Biochemist: This site on peptide chain release factor 1 from Planctomycetota mixes greasy leucines with arginines, glutamines and acids. How does a small helical binder cover the hydrocarbon without stranding polar groups away from water?

The target, possibly a single domain, is: MAQCASRRQRRGGPGGQHRNKVETAVVLTHEPTGVAAEANERRSQAENLRVAQFRLRVALALQVRTSPPAERSELWRGRLRGSRIAVNPEHDDFPSLLAEALDVLAAEDWDDAVAAERMGVSRTQLVRLLKHGPAALALLNGARTERGQPPLR

The starting minibinder is: MINREYFYYEEIVETALILAEIEAEKGKLSKEDKKALKKIKKYNDKTFKEYPELKEKYEKQKKKLEQ

Structural biologist: Mainly with its first two helices. Both the structures and the effects of mutations here are computed, not measured. Each variant is compared with the parent, the best design so far.

Biochemist: What does p.Thr15Trp do to the binder?

Structural biologist: It is predicted to bind much more weakly. Thr15, in helix 1, rests against target Leu49 and Gln53. With tryptophan the binder has no reliable placement, perhaps because an indole cannot fit where a small threonine sits.

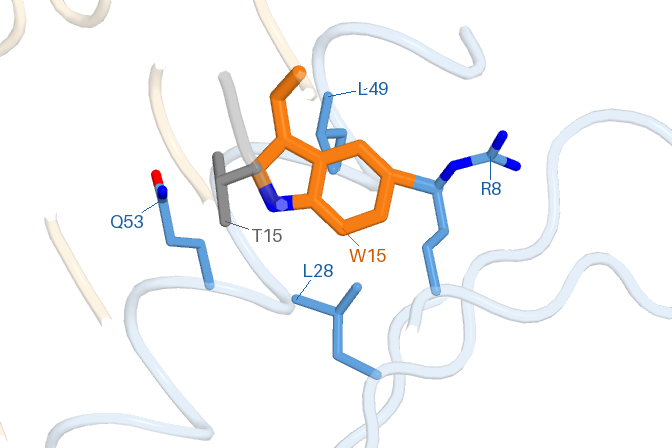
The p.Thr15Trp site with target Leu49 and Gln53, showing the old side chain in gray, the new in orange and target residues in blue. In every panel, a dashed line is a polar contact in that particular model; the description keeps to bonds found in a majority of the models.

Biochemist: And p.Asn3Glu + p.Tyr43Leu?

Structural biologist: Predicted binding is weaker, and the docking uncertain. Asn3, in a loop, has no lasting target contact, whereas Tyr43 in helix 2 lies against target Gln53 and Arg57, hydrogen-bonding to the arginine. Leucine cannot make that bond, though either mutation could be responsible.

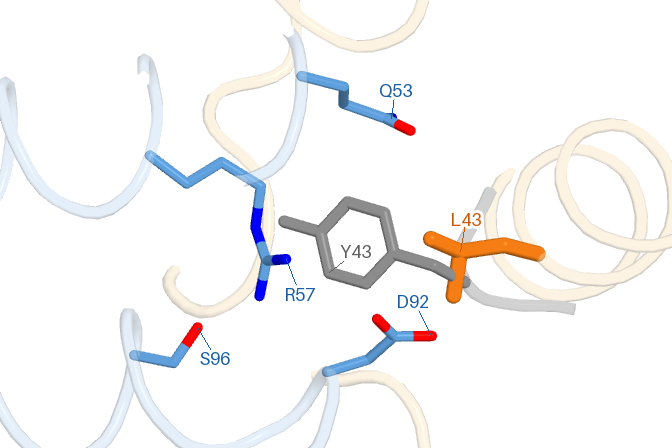
The p.Tyr43Leu mutation with target Gln53, Arg57 and Asp92.

Biochemist: How about p.Glu10Phe + p.Glu25Tyr?

Structural biologist: This pair is also expected to bind more weakly, with no well-defined complex. In helix 1, Glu10 touches target Gln3 and Glu25 forms a salt bridge with target Arg8. An uncharged ring cannot replace that ion pair, which may contribute.

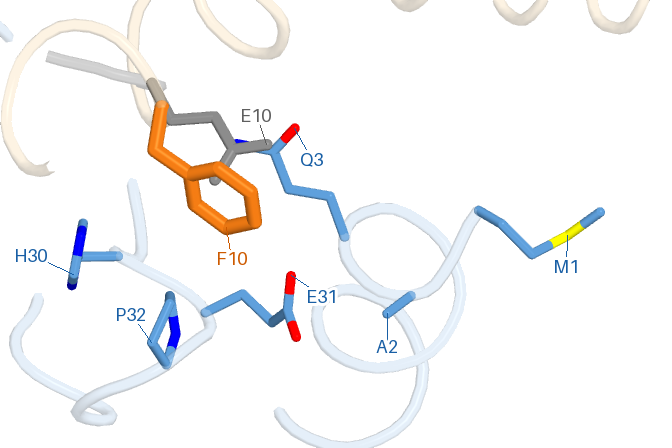
The p.Glu10Phe mutation with target Gln3, His30 and Pro32.

Biochemist: What comes of p.Tyr8Phe + p.Glu14Tyr?

Structural biologist: Weaker predicted binding, without a trustworthy pose. Tyr8 in helix 1 packs against target Leu60 and hydrogen-bonds to the backbone of target Arg57, while Glu14 lies along target Cys4, Ala5 and Ser6. One mutation removes a bonding hydroxyl and the other trades charge for bulk, so the cause is ambiguous.

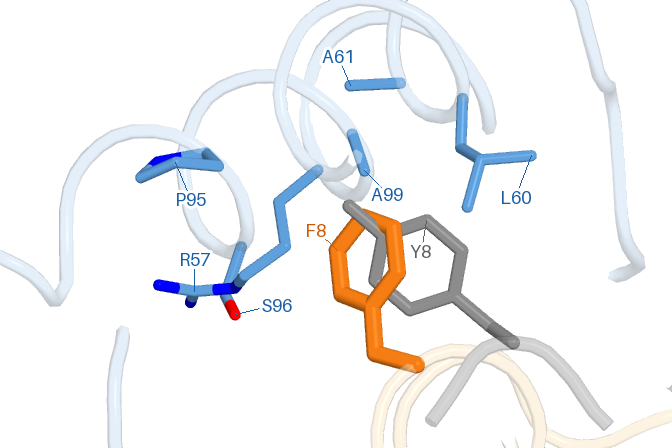
The p.Tyr8Phe mutation with target Arg57, Leu60 and Ser96.

Biochemist: Take p.Asp33Asn + p.Ala36Trp.

Structural biologist: That variant is predicted to bind far more weakly. In helix 2, Asp33 hydrogen-bonds to target Ser44, and Ala36 nestles against target Ala46, Glu47 and Arg50. No convincing arrangement survives. Tryptophan may crowd that close approach, and neutral asparagine may be a poorer acceptor.

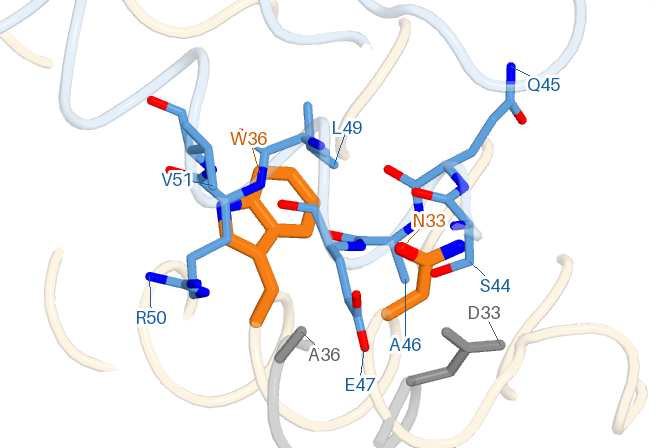
The p.Asp33Asn + p.Ala36Trp variant laid onto the parent's pose, with target Ser44, Ala46, Glu47 and Arg50.

Biochemist: What about p.Glu10Lys + p.Ile18Leu?

Structural biologist: The prediction is for weaker binding. Glu10 borders target Gln3, and Ile18, further along helix 1, contacts target Ser6, Arg8 and Leu49. The variant's position is unresolved, and I cannot separate the charge reversal from the altered branching.

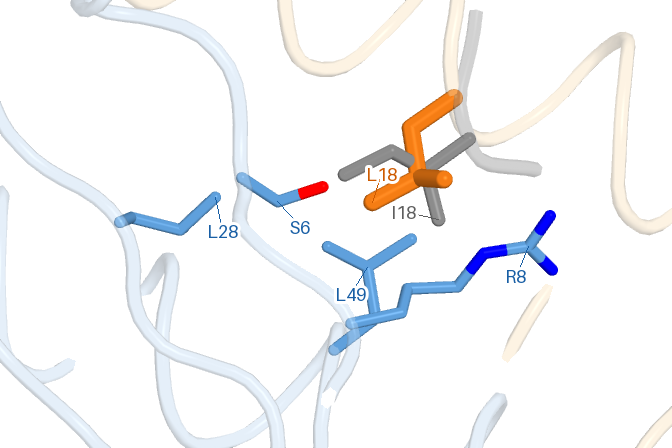
The p.Ile18Leu mutation with target Ser6, Arg8 and Leu49.

Biochemist: And p.Arg4Ile + p.Glu10Trp?

Structural biologist: It should bind much more weakly, the model predicts, and finds no dependable fit. Arg4, early in helix 1, hydrogen-bonds to the backbone of target Val64 and leans on target Thr66, despite the like charge of nearby target Arg65. Isoleucine lacks that reach and donor group, but a bulky ring beside target Gln3 could matter too.

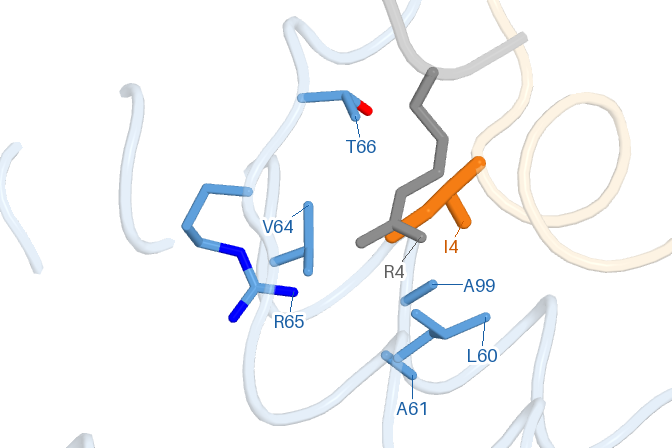
The p.Arg4Ile mutation with target Val64, Arg65 and Thr66.

Biochemist: What does p.Glu5Asp do?

Structural biologist: Predicted binding becomes far weaker and the pose unreliable. Glu5 makes no persistent target contact, so contacts do not explain this. Aspartate is a poorer helix former and might unsettle helix 1.

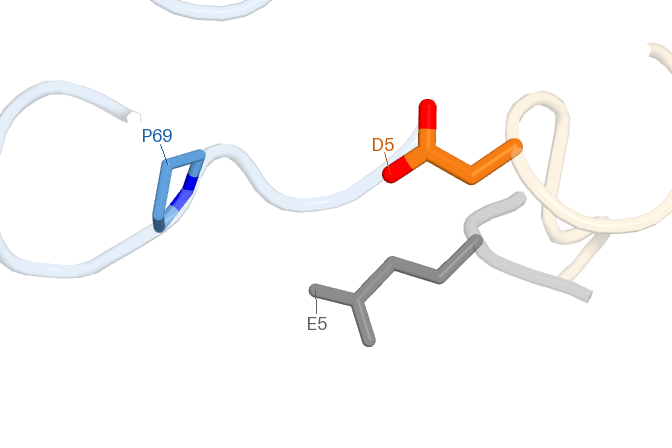
The p.Glu5Asp mutation with target Pro69.

Biochemist: And p.Ile18Gly?

Structural biologist: Much weaker binding is predicted here too, with no clear docking. Glycine leaves no side chain to meet target Ser6, Arg8 and Leu49, and it makes helices more flexible. Both effects probably count.

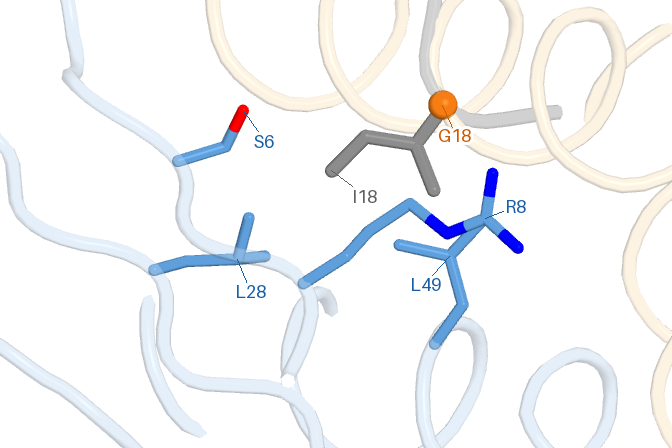
The p.Ile18Gly variant laid onto the parent's pose, with target Ser6, Arg8 and Leu49.

Biochemist: How does p.Glu11Asp fare?

Structural biologist: It is expected to bind far more weakly. From helix 1, Glu11 touches target Cys4 and Leu56 and hydrogen-bonds to target Gln53. The variant cannot be placed with confidence. Aspartate keeps the charge but is a methylene shorter, so reach seems to matter.

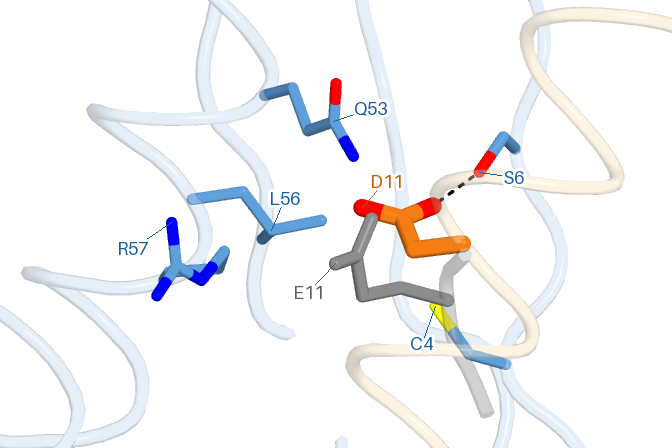
The p.Glu11Asp mutation with target Cys4, Gln53 and Leu56.

Biochemist: What of p.Glu10Ala + p.Tyr43Leu?

Structural biologist: Binding is modelled as weaker. Ala10 lets go of target Gln3, while Leu43 only grazes target Gln53 and loses the bond to target Arg57. Binder Tyr8 gains contact with target Ala99, but binder Glu21 loses its salt bridge to target Arg8. Shorter side chains may loosen the fit, though neither mutation is isolated.

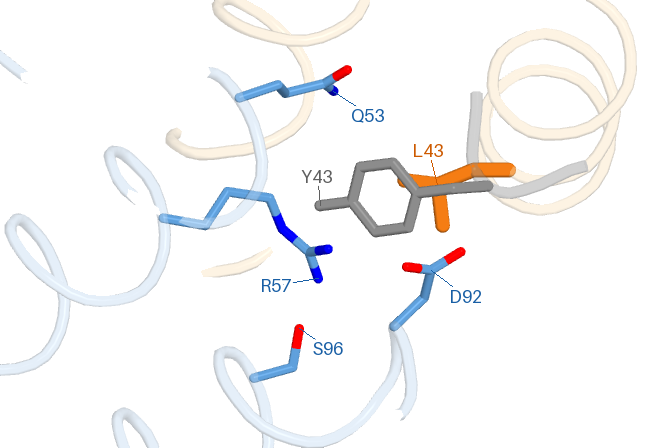
The p.Tyr43Leu mutation with target Gln53, Arg57 and Ser96.

Biochemist: And p.Glu32Phe?

Structural biologist: The variant is predicted to bind more weakly, in no settled orientation. Glu32 in helix 2 has no regular partner on the target, so the contacts offer no explanation.

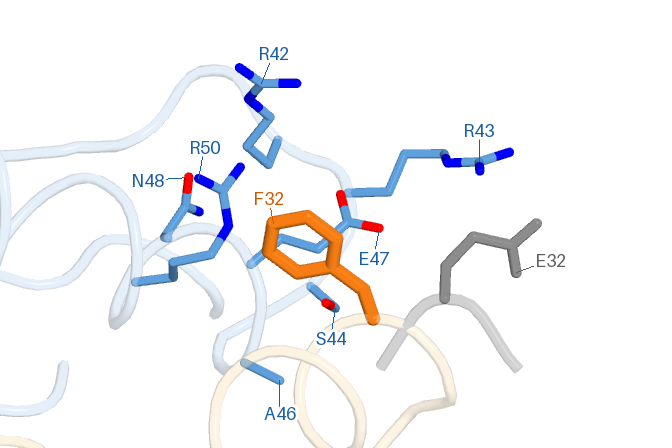
The p.Glu32Phe variant laid onto the parent's pose, with target Arg43, Ser44 and Glu47.

Biochemist: What happens with p.Leu19Ala?

Structural biologist: It is predicted to bind more tightly and becomes the parent. Leucine and alanine alike merely brush target Leu49 from helix 1. Elsewhere, binder Phe7 trades target Pro32 for Thr66, and binder Tyr8 loses its bond to the target Arg57 backbone. Less bulk may let the helix settle differently, but the contacts give no clear reason.

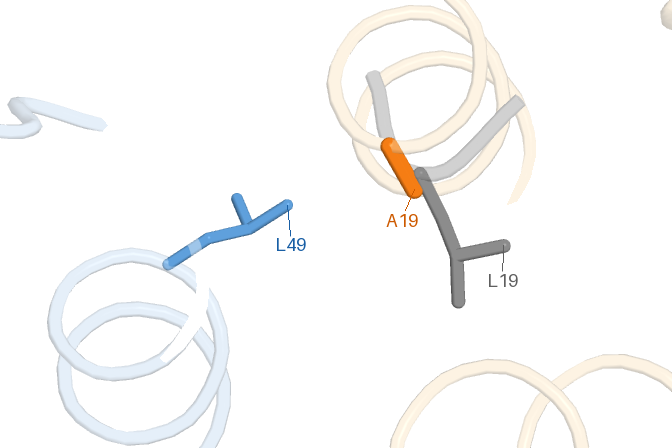
The p.Leu19Ala mutation with target Leu49.

Biochemist: On that parent, what about p.Ile18Gln?

Structural biologist: Predicted binding is tighter, so this mutation is kept as well. Ile18 packs against target Arg7, Arg8 and Leu49. Glutamine retains the leucine contact and hydrogen-bonds to the backbone of Val27, in a target strand. It seems to combine packing, which glycine lacks, with an amide that neither isoleucine nor leucine offers.

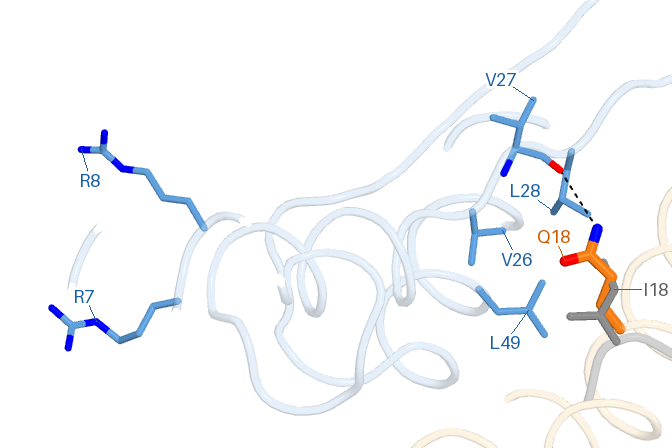
The p.Ile18Gln mutation with target Val27, Leu28 and Leu49.

Biochemist: And p.Glu14Gln?

Structural biologist: That is expected to bind much more weakly. Glu14 now lies against target Leu28 and near target Glu31. Removing its charge might seem to relieve repulsion, yet the complex becomes ill-defined, which those contacts do not explain.

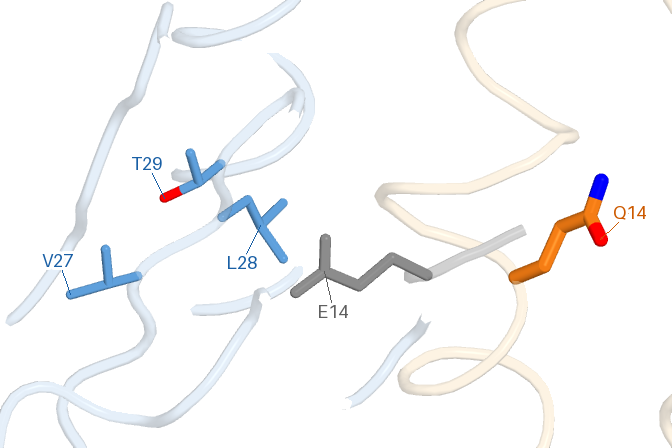
The p.Glu14Gln mutation with target Val27, Leu28 and Thr29.

Biochemist: How about p.Phe7Val + p.Thr47Phe?

Structural biologist: Far tighter binding is predicted, making this the new parent. Phe7 in helix 1 lies on target His30, Pro32 and Thr33. Valine keeps the backbone hydrogen bond to His30 but packs on target Leu60. Binder Arg4 gains a bond to that leucine's backbone, and binder Tyr8 leaves target Leu60 and Ala99 to pack on Arg57 and bond with Ser96. Valine may let the helix seat better. Position 47, in helix 2, makes no steady target contact either way, but could act through the fold, so the credit stays with the pair.

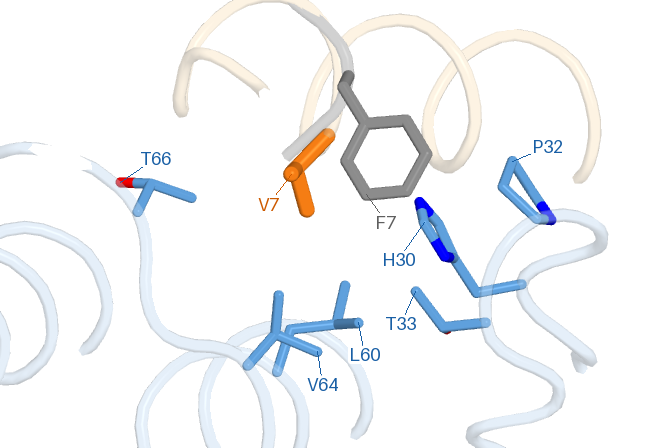
The p.Phe7Val mutation with target His30, Pro32, Thr33 and Leu60.

Biochemist: What does p.Ile22Thr do?

Structural biologist: It is predicted to bind much more weakly. Ile22 in helix 1 covers target Gln45, Ala46 and Leu49. Threonine only skims target Arg8, Gln45 and Ala46, and binder Glu11 loses packing on target Gln53. It is probably too small and polar for this patch.

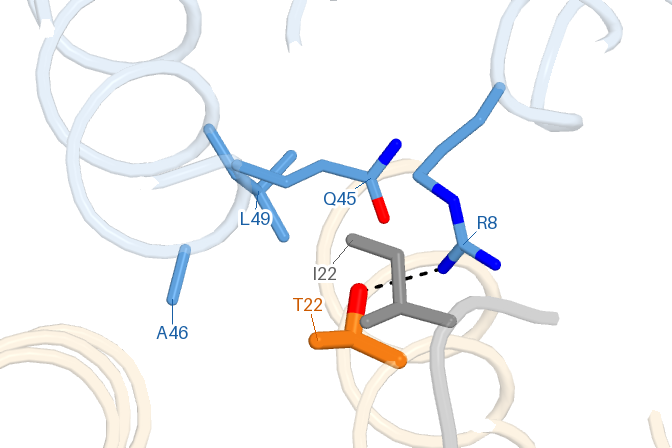
The p.Ile22Thr mutation with target Gln45, Ala46 and Leu49.

Biochemist: And p.Glu14Gln on this parent?

Structural biologist: Again, far weaker predicted binding. Glu14 sits near the like charge of target Glu31, whereas glutamine keeps no contact. The binder shifts, losing hydrogen bonds from its Arg4, Tyr8 and Glu11 to target Thr66, Ser96 and Gln53, respectively. The acid may help set the pose, though how is unclear.

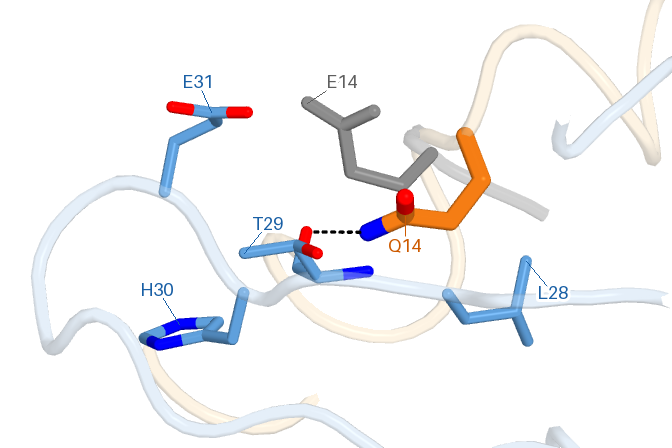
The p.Glu14Gln mutation with target Leu28, His30 and Glu31.

Biochemist: What about p.Ile12Val + p.Tyr43Leu?

Structural biologist: The pair is modelled to bind more weakly. Valine loses the faint contact that Ile12, in helix 1, makes with target Gln53 and Arg57. Leu43 still touches target Arg57 and Asp92, but gives up Gln53 and the hydrogen bond to Arg57. Every variant with Leu43 does worse, which suggests tyrosine matters, although each carries a second mutation.

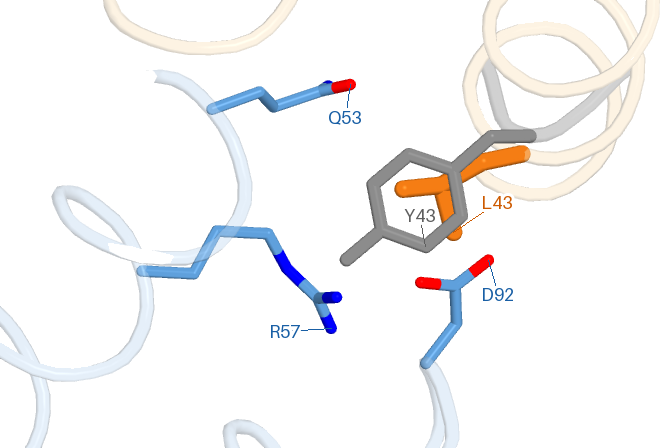
The p.Tyr43Leu mutation with target Gln53, Arg57 and Asp92.

Biochemist: Which design is best overall?

Structural biologist: The one carrying p.Phe7Val + p.Ile18Gln + p.Leu19Ala + p.Thr47Phe. Its interface is confidently modelled, and it is predicted to bind far more tightly than the start.

Its sequence is: MINREYVYYEEIVETALQAAEIEAEKGKLSKEDKKALKKIKKYNDKFFKEYPELKEKYEKQKKKLEQ

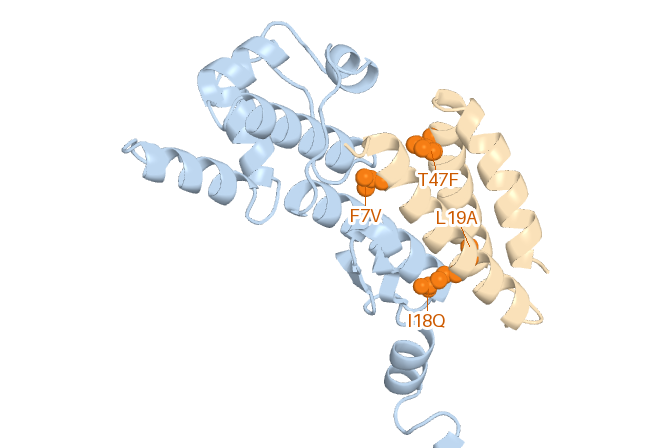
The whole final complex, with the target in pale blue, the binder in pale orange and side chains that differ from the start as orange spheres.

Biochemist: So what does this target want from a binder?

Structural biologist: The predictions favor long polar side chains around closely fitted packing. On binder helix 1, Arg4 bonds to the backbone of target Leu60 and Val64 and pairs with Asp103. Binder Tyr8 reaches target Ser96, Glu11 engages target Gln53 and Arg57, and Gln18 bonds to the target Val27 backbone. Packing comes from compact binder Val7 on target Leu60, and from binder Thr15 and Ile22 on target Leu49.

On binder helix 2, they favor keeping Asp33 by target Ser44, small Ala36 against target Ala46, and Tyr43 on target Arg57, though mutations there come only in pairs. Alanine at binder position 19 and phenylalanine at 47 belong to the favored design without clear interface roles.

They disfavor tryptophan at binder position 15, glycine at 18, threonine at 22, shortening Glu5 or Glu11 to aspartate, and neutralizing Glu14, even beside a like charge.